# Antibody recognition of an ogr/Delta-like zinc finger protein

The target is an ogr/Delta-like zinc finger family protein from Vibrio fluvialis.

Target sequence: MSRKKQTCPVCHQNTAIVRTSREITGLFRESYCDCLNPDCLARFKTETAVTRIFSTRETMENPEKASQLELCLR

Starting antibody Fv, numbered sequentially along each chain: VH: EVQLVESGGNLVQPGGSLRLSCEVSGFTVSSYAMSWVRQAPGQGLEWLSIISPYGRIRYAESVKDRFTISRPDSKNTLYLQMNSLRAEDTGTYFCARVSSGRGYGMDVWGQGTTVTVSS VL: DIQMTQSPSSLSASVGDRVTITCQASQDVDDYLNWYQQKPGKAPKLLIYGASNLHTGVSSKFSGSGSGTHFTLTISSLQPEDIATYYCQQVYTYPSSFGGGTKVEIK

This is the structural model for those sequences.
Amino acid sequence: MSRKKQTCPVCHQNTAIVRTSREITGLFRESYCDCLNPDCLARFKTETAVTRIFSTRETMENPEKASQLELCLR
Amino acid sequence: EVQLVESGGNLVQPGGSLRLSCEVSGFTVSSYAMSWVRQAPGQGLEWLSIISPYGRIRYAESVKDRFTISRPDSKNTLYLQMNSLRAEDTGTYFCARVSSGRGYGMDVWGQGTTVTVSS
Amino acid sequence: DIQMTQSPSSLSASVGDRVTITCQASQDVDDYLNWYQQKPGKAPKLLIYGASNLHTGVSSKFSGSGSGTHFTLTISSLQPEDIATYYCQQVYTYPSSFGGGTKVEIK
């Protein structure tokens, strides 16, 4: 399973990889990243959070959205 | 014209210290990532350390906390300070320049300096 | 940490033979894989970078392929000057690591 590379915030190259990550809650994840570019070698932490879950009322009034929302919430 | 020359290898007792030098010519040492690699007699290559142009450093676990890579800008020279030396540190030590770009190959090597750790 | 395993550890072949050396990574290293040649008593020399790119000044009889966890170095027609030990190196994570080497000899 290959690690997806991301843009390094220090050297701006697509050379940052996630070394490790932890799910702190079901809505919040910490990731520790290393830049593999030898001209950089930065290390940094990212935090990813779910900030909004759309209401069920929106999905009942729009059946097409209900299918999408159920897929996202599962 | 581009050249790396290691020096400072010697016979040393276990627990001793030694500083290796890598004199750089043909380029500025701080413009490239620089690395140390060693090779025990009759054995393969072992990656030891790297220092980036911006001074960020990584070490192999086998030498972490005992070895220190440095490159003071005033001398155009890379150093490896080796403390608490052990018999398994015996080998030939190479310095190398790491290529900029996607491949990150070690494109310039010195000829090595030999360290022997023996009672 | 990522371990690199080379095979075979040694081989003998005749002049003119096509030689293939393999390198396996314990984890995905994408194409961040280099090949080096080391002749006895000498420093290593970069042959291939980025899995498949020939370094400047290196003979086109050398070629590399692979990505992920499986890589090969091929010598298209073995000659006496190719007697050496060949190493792969991953540069995807730090610490970097080399394979154990493949010693190539002429029969």

All structures and outcomes here are computed predictions, plausible but unverified by measurement.

## 1. Heavy-chain A33G/Y104W

Heavy-chain A33 rests on target P38, and heavy-chain Y104 covers target L36, N37 and P38. For the A33G/Y104W mutant, predicted affinity declines.

The tryptophan also reaches target T15, but the glycine only grazes P38 and D39, and the salt bridge from light-chain D30 to target K5 disappears. Such losses may outweigh the gain in this setting. The starting design remains the incumbent.

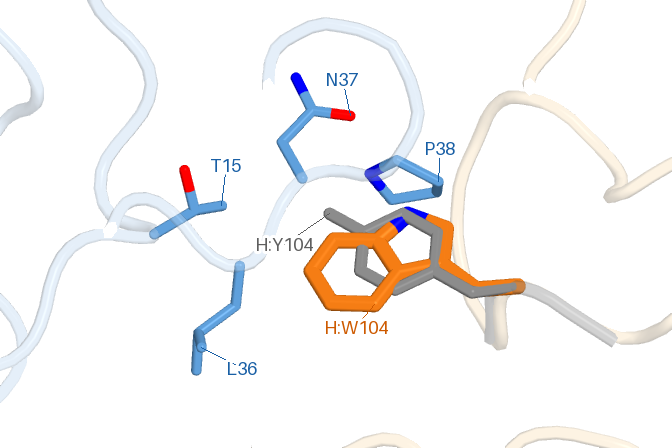
Heavy-chain Y104W, with the old side chain gray, the new one orange, and target T15, L36, N37 and P38 blue. In every panel, a dashed line is a polar contact in that particular model; a bond that most other predictions lack is treated as absent in the text.

## 2. Heavy-chain Y54K/light-chain T93D

Heavy-chain Y54 brushes target D39, while light-chain T93 scarcely meets target R3 and I17. With Y54K/T93D, the binder is predicted to outperform the incumbent.

The lysine finds no lasting partner, but the aspartate forms salt bridges with target R3 and R19. Charge complementarity plausibly contributes, although neither mutation is tested alone. Both carry forward.

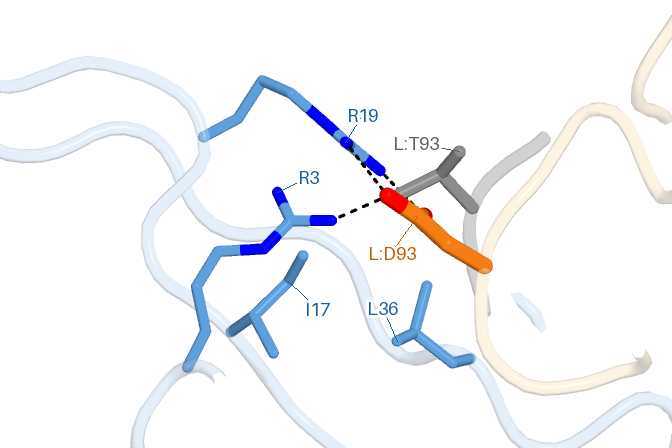
Light-chain T93D beside target R3, I17, R19 and L36.

## 3. Light-chain Y94I

Light-chain Y94 lies against target L36 and L41 and hydrogen-bonds to the L36 backbone. The Y94I mutant is expected to bind about as strongly as the incumbent.

Isoleucine keeps the L36 packing, and its backbone hydrogen-bonds to target R19, perhaps offsetting the lost contacts. Tyrosine stays.

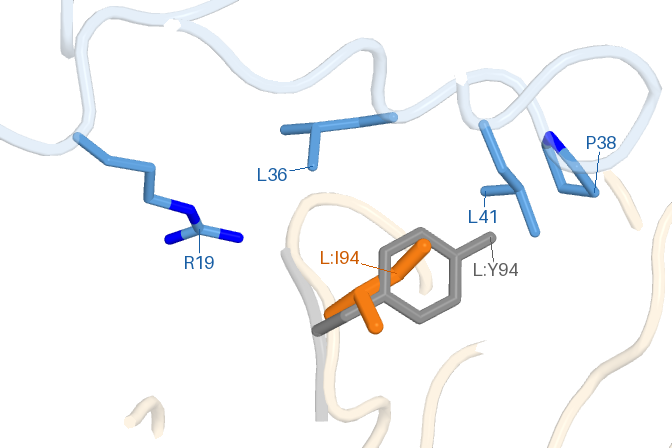
Light-chain Y94I with target R19, L36, P38 and L41.

## 4. Light-chain D28Y/D93Q

Light-chain D28 touches target M1 and S2, and light-chain D93 pairs with target R3 and R19. In the modelled complex, D28Y/D93Q binds about as favorably as the incumbent.

Glutamine gives up the salt bridges, while tyrosine settles against target S2 and R3 and heavy-chain S100 gains a hydrogen bond to target D39. These changes may cancel. Neither mutation is kept.

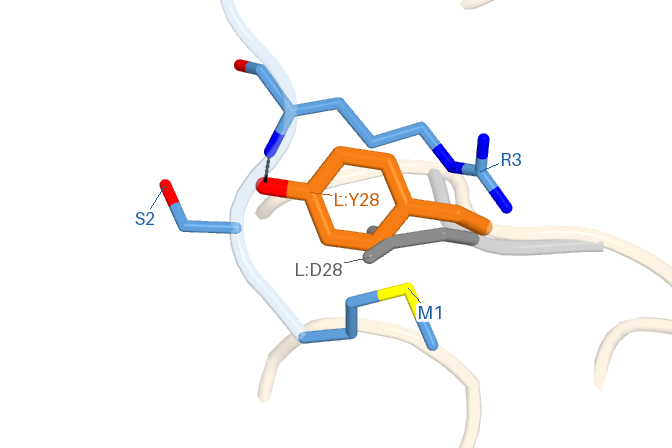
Light-chain D28Y near target M1, S2 and R3, with the old binder laid onto the new pose.

## 5. Light-chain D30M/Y94K

Light-chain D30 has no stable contact in the incumbent, while light-chain Y94 meets target L36 and L41. The predicted effect of D30M/Y94K is to weaken binding greatly.

Methionine makes no lasting contact, and lysine holds L36 but loses L41. Y94I loses L41 without penalty, so charge is a likelier cause: both mutations make the binder more positive near a basic part of the target. The incumbent stands.

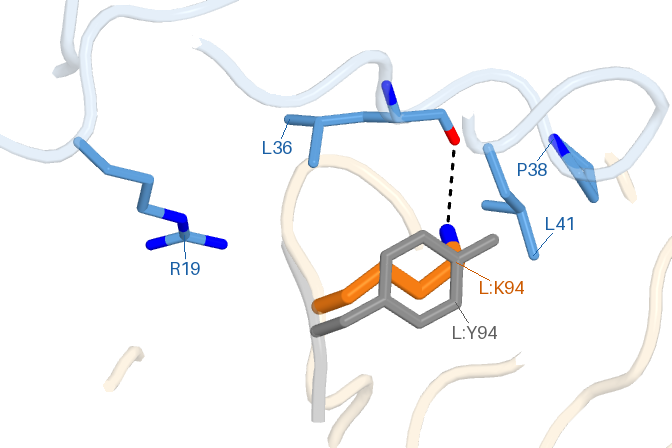
Light-chain Y94K with target R19, L36, P38 and L41.

## 6. Light-chain Y92N

Light-chain Y92 hydrogen-bonds to the backbone of target R3 and leans on K5. It would seem that Y92N leaves predicted affinity higher.

Asparagine hydrogen-bonds to target K5, light-chain D30 gains a salt bridge to that lysine, and heavy-chain S100 bonds to target D39. A small polar side chain probably accommodates the charged tip of K5 better than a ring does. Y92N joins the incumbent.

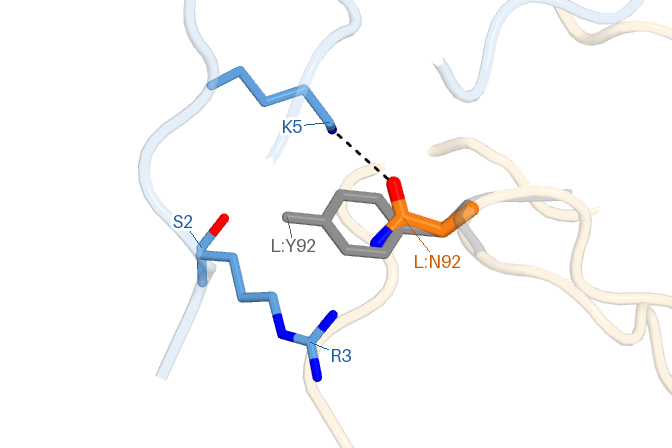
Light-chain Y92N beside target S2, R3 and K5.

## 7. Heavy-chain R56Y

Heavy-chain R56 hydrogen-bonds to the backbone of target C40 and lies along L41 and A42. For R56Y, computed affinity holds roughly steady.

Tyrosine covers the same residues without the hydrogen bond. Elsewhere the heavy chain gains contact with target V10 and C11 but loosens around P38 and D39, apparently an even exchange. Arginine stays.

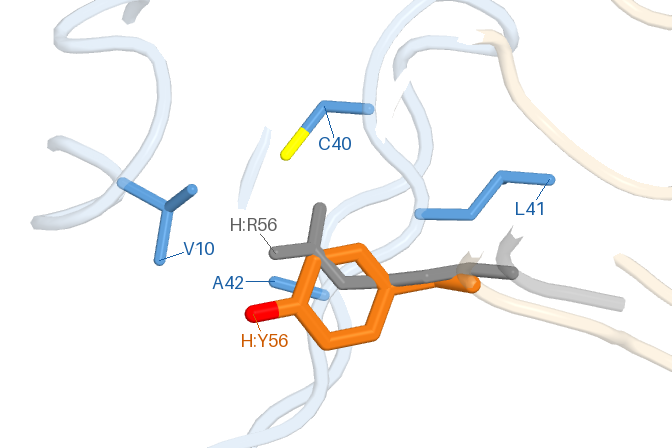
Heavy-chain R56Y with target V10, C40, L41 and A42.

## 8. Light-chain D28Q

Light-chain D28 now rests against target S2. With D28Q, the modelled binder performs like the incumbent.

Glutamine makes the same contact, suggesting that charge matters little here. The mutation is not retained.

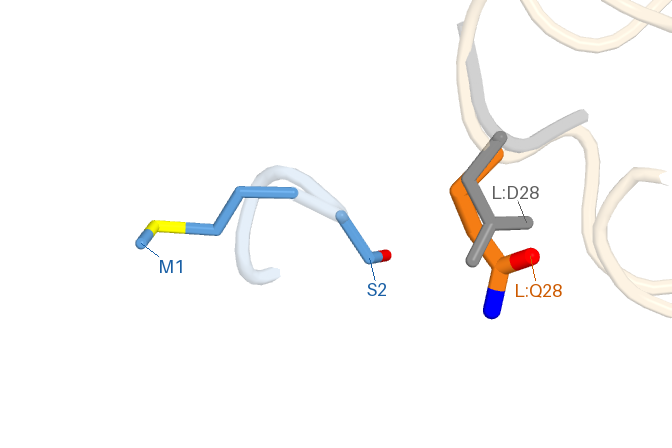
Light-chain D28Q beside target M1 and S2.

## 9. Heavy-chain A33S/V98I

Heavy-chain A33 and V98 both touch target P38. The A33S/V98I mutant is expected to bind less strongly.

Serine hydrogen-bonds to target D39 and the P38 backbone, but isoleucine loses hold of P38. Heavy-chain S100 and light-chain Y94 also lose their hydrogen bonds to the target. Extra bulk from either mutation may unseat the target loop, and both are dropped.

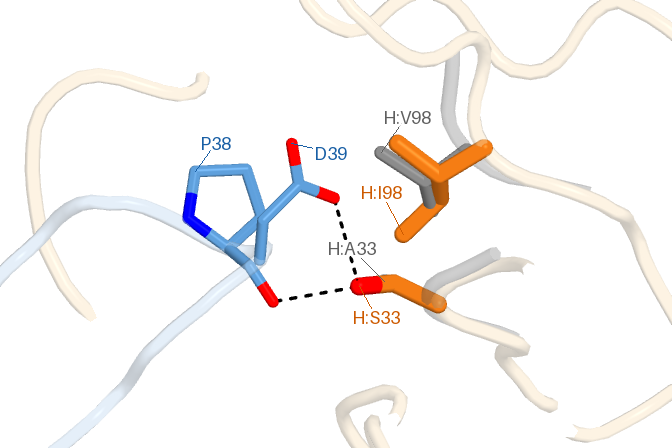
Heavy-chain A33S/V98I with target P38 and D39.

## 10. Heavy-chain Y104M

Heavy-chain Y104 sits against target P38. In simulations of the complex, the Y104M mutant is predicted to bind less favorably than the incumbent.

Methionine makes no persistent contact, and the binder loses hydrogen bonds to target K5 and D39. Aromatic rings often stack well on proline, and a flexible side chain probably cannot supply that flat face. The incumbent is unchanged.

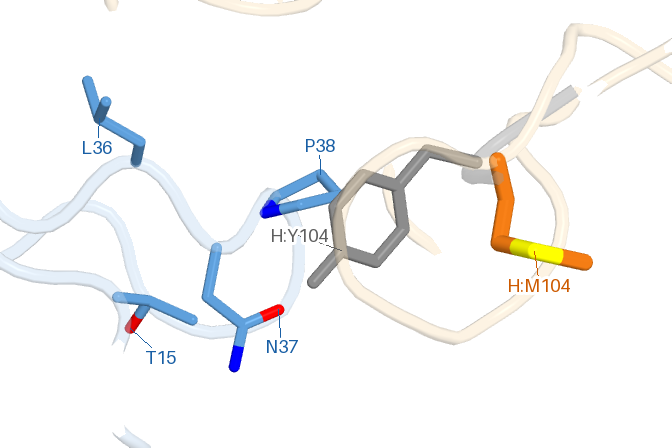
Heavy-chain Y104M with target T15, L36, N37 and P38.

## 11. Heavy-chain S52W/light-chain Y94S

Heavy-chain S52 bonds to the backbone of target C40 and touches L41, while light-chain Y94 covers target L36 and L41. What S52W/Y94S does to predicted binding is weaken it sharply.

The mutant cannot be placed reliably on the target, so its contacts offer no explanation. Tryptophan may crowd the loop, or serine may leave the leucines uncovered. Neither is kept.

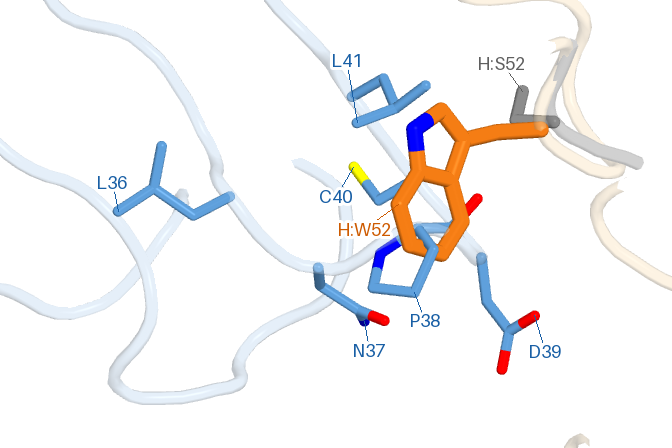
Heavy-chain S52W laid onto the earlier design's pose, with target L36 through L41.

## 12. Heavy-chain R56Y/light-chain D28Q

Heavy-chain R56 engages target C40, L41 and A42, and light-chain D28 touches target S2. R56Y/D28Q appears to leave computed affinity about where it was.

Tyrosine again trades a hydrogen bond for packing, and glutamine meets target M1 and S2. These individually neutral mutations show no sign of cooperating, and the incumbent stays.

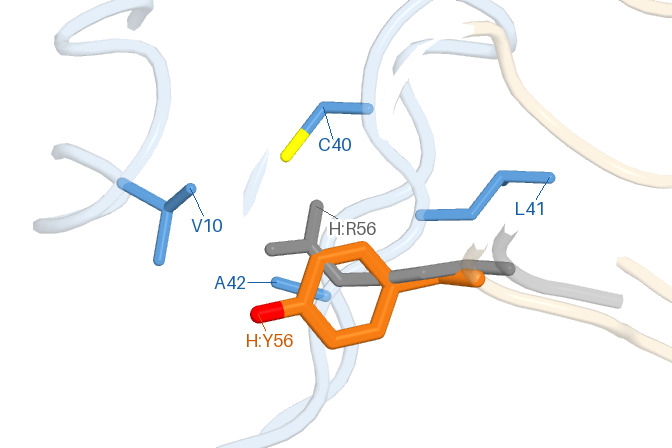
Heavy-chain R56Y beside target V10, C40, L41 and A42.

## 13. Heavy-chain A33G/Y104W

In the present incumbent, heavy-chain A33 and Y104 both rest on target P38. For A33G/Y104W on this background, predicted affinity improves.

Tryptophan spans target T15, L36, N37 and P38, glycine skims P38 and D39, and heavy-chain I50 gains contact with target L41. Unlike in mutant 1, no contacts elsewhere are lost. The intervening mutations may secure the target's N-terminus well enough for the larger ring to pay off, although the shares of glycine and tryptophan are unresolved. Both carry forward.

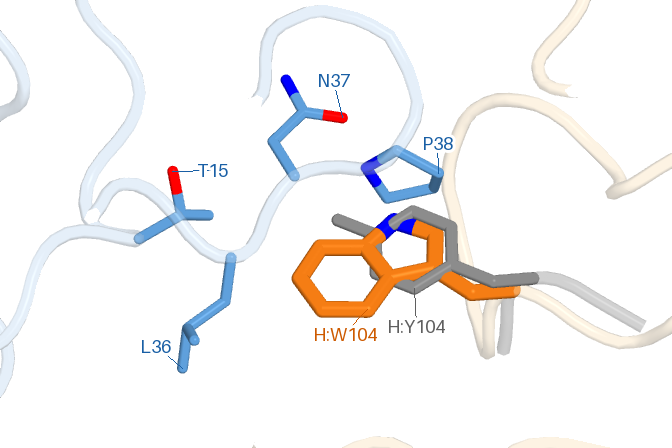
Heavy-chain Y104W with target T15, L36, N37 and P38.

## 14. Heavy-chain S100T/light-chain N92Y

Heavy-chain S100 hydrogen-bonds to target D39, and light-chain N92 to target K5. With S100T/N92Y, the binder is predicted to underperform the incumbent.

Threonine hardly reaches D39. Tyrosine touches target S2 and K5 and bonds to the R3 backbone, but K5 loses its hydrogen bond and its salt bridge to light-chain D30. This fits the preference for asparagine in mutant 6, though threonine may share the cost. Both are dropped.

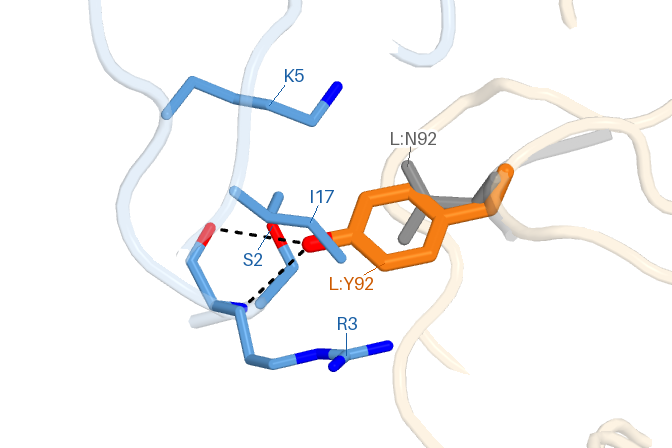
Light-chain N92Y with target S2, R3, K5 and I17.

## 15. Heavy-chain R56Y/light-chain D28Q

Heavy-chain R56 still engages target C40, L41 and A42, while light-chain D28 touches target M1 and S2. In the modelled complex, R56Y/D28Q binds about as favorably as the incumbent.

Glutamine preserves the aspartate's contacts. Tyrosine lets go of C40, but heavy-chain K54 reaches target V10 and C40, possibly compensating. Neither mutation is adopted.

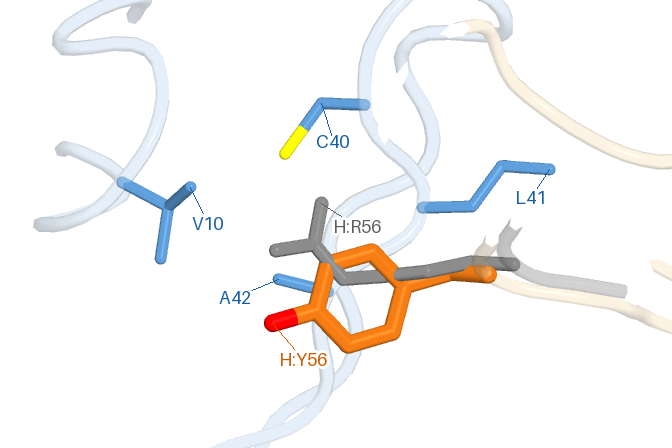
Heavy-chain R56Y near target V10, C40, L41 and A42.

## 16. Heavy-chain G33D/I50M

Heavy-chain G33 skims target P38 and D39, and heavy-chain I50 presses on target P38 and L41. The computed effect of G33D/I50M is to weaken binding severely.

No dependable pose emerges, so any reason is tentative. Aspartate may crowd P38 and repel D39, or methionine may fit poorly. The incumbent stands.

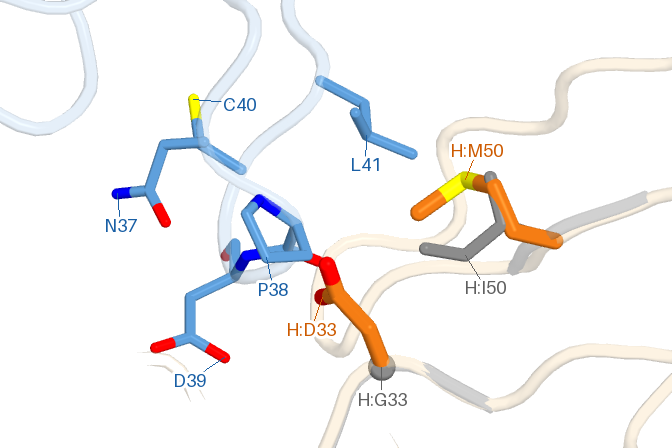
Heavy-chain G33D/I50M laid onto the earlier design's pose, with target N37 through L41.

## 17. Heavy-chain P53A/G101Q

Heavy-chain P53 rests on target D39, while heavy-chain G101 has no regular partner. P53A/G101Q is predicted to leave binding much as it is.

Alanine keeps the D39 contact and, having the amide hydrogen that proline lacks, bonds to the backbone of target P38. Heavy-chain I50 loses target L41, perhaps offsetting this, and glutamine stays unengaged. Neither mutation is kept.

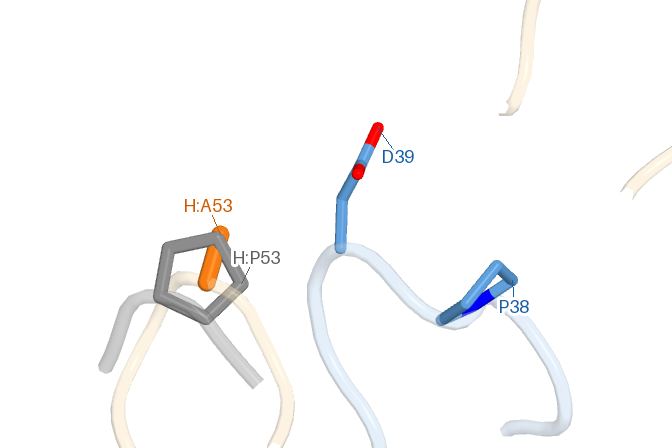
Heavy-chain P53A beside target P38 and D39.

## What the target asks of a binder

The best design is mutant 13, carrying heavy-chain A33G/Y54K/Y104W and light-chain Y92N/T93D. It is predicted to bind far better than the start, with moderate confidence in the modelled interface.

Final sequence: VH: EVQLVESGGNLVQPGGSLRLSCEVSGFTVSSYGMSWVRQAPGQGLEWLSIISPKGRIRYAESVKDRFTISRPDSKNTLYLQMNSLRAEDTGTYFCARVSSGRGWGMDVWGQGTTVTVSS VL: DIQMTQSPSSLSASVGDRVTITCQASQDVDDYLNWYQQKPGKAPKLLIYGASNLHTGVSSKFSGSGSGTHFTLTISSLQPEDIATYYCQQVNDYPSSFGGGTKVEIK

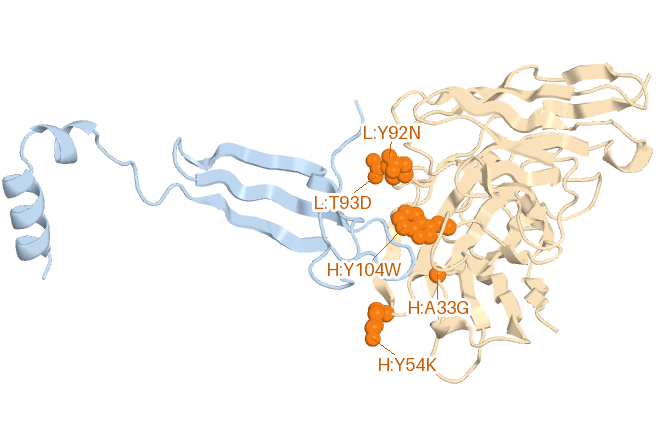
The final complex, with the target pale blue, the binder pale orange, and side chains that differ from the start as orange spheres.

The predictions favor a close grip on the target loop from L36 to A42. Heavy-chain position 104 suits an aromatic ring, with tryptophan alongside heavy-chain G33 preferred only once the other retained mutations are present. Heavy-chain I50 and V98 supply nonpolar packing, as does tyrosine or isoleucine at light-chain 94. Heavy-chain S52, R56 and R58 hydrogen-bond to the loop's backbone, and heavy-chain S100 to target D39.

Toward target R3, K5 and R19, the predictions favor compact polar or acidic side chains: light-chain D30, N92 and D93. Of these, only the benefit of N92 is isolated. Light-chain 28 and heavy-chain 53, 56 and 101 tolerate the substitutions tried, without gain.

The predictions disfavor methionine at heavy-chain 104 and tyrosine at light-chain 92. Paired mutations also caution against a more positive light-chain surface, serine at light-chain 94, and added bulk or negative charge around the target loop, notably at heavy-chain 33 and 52.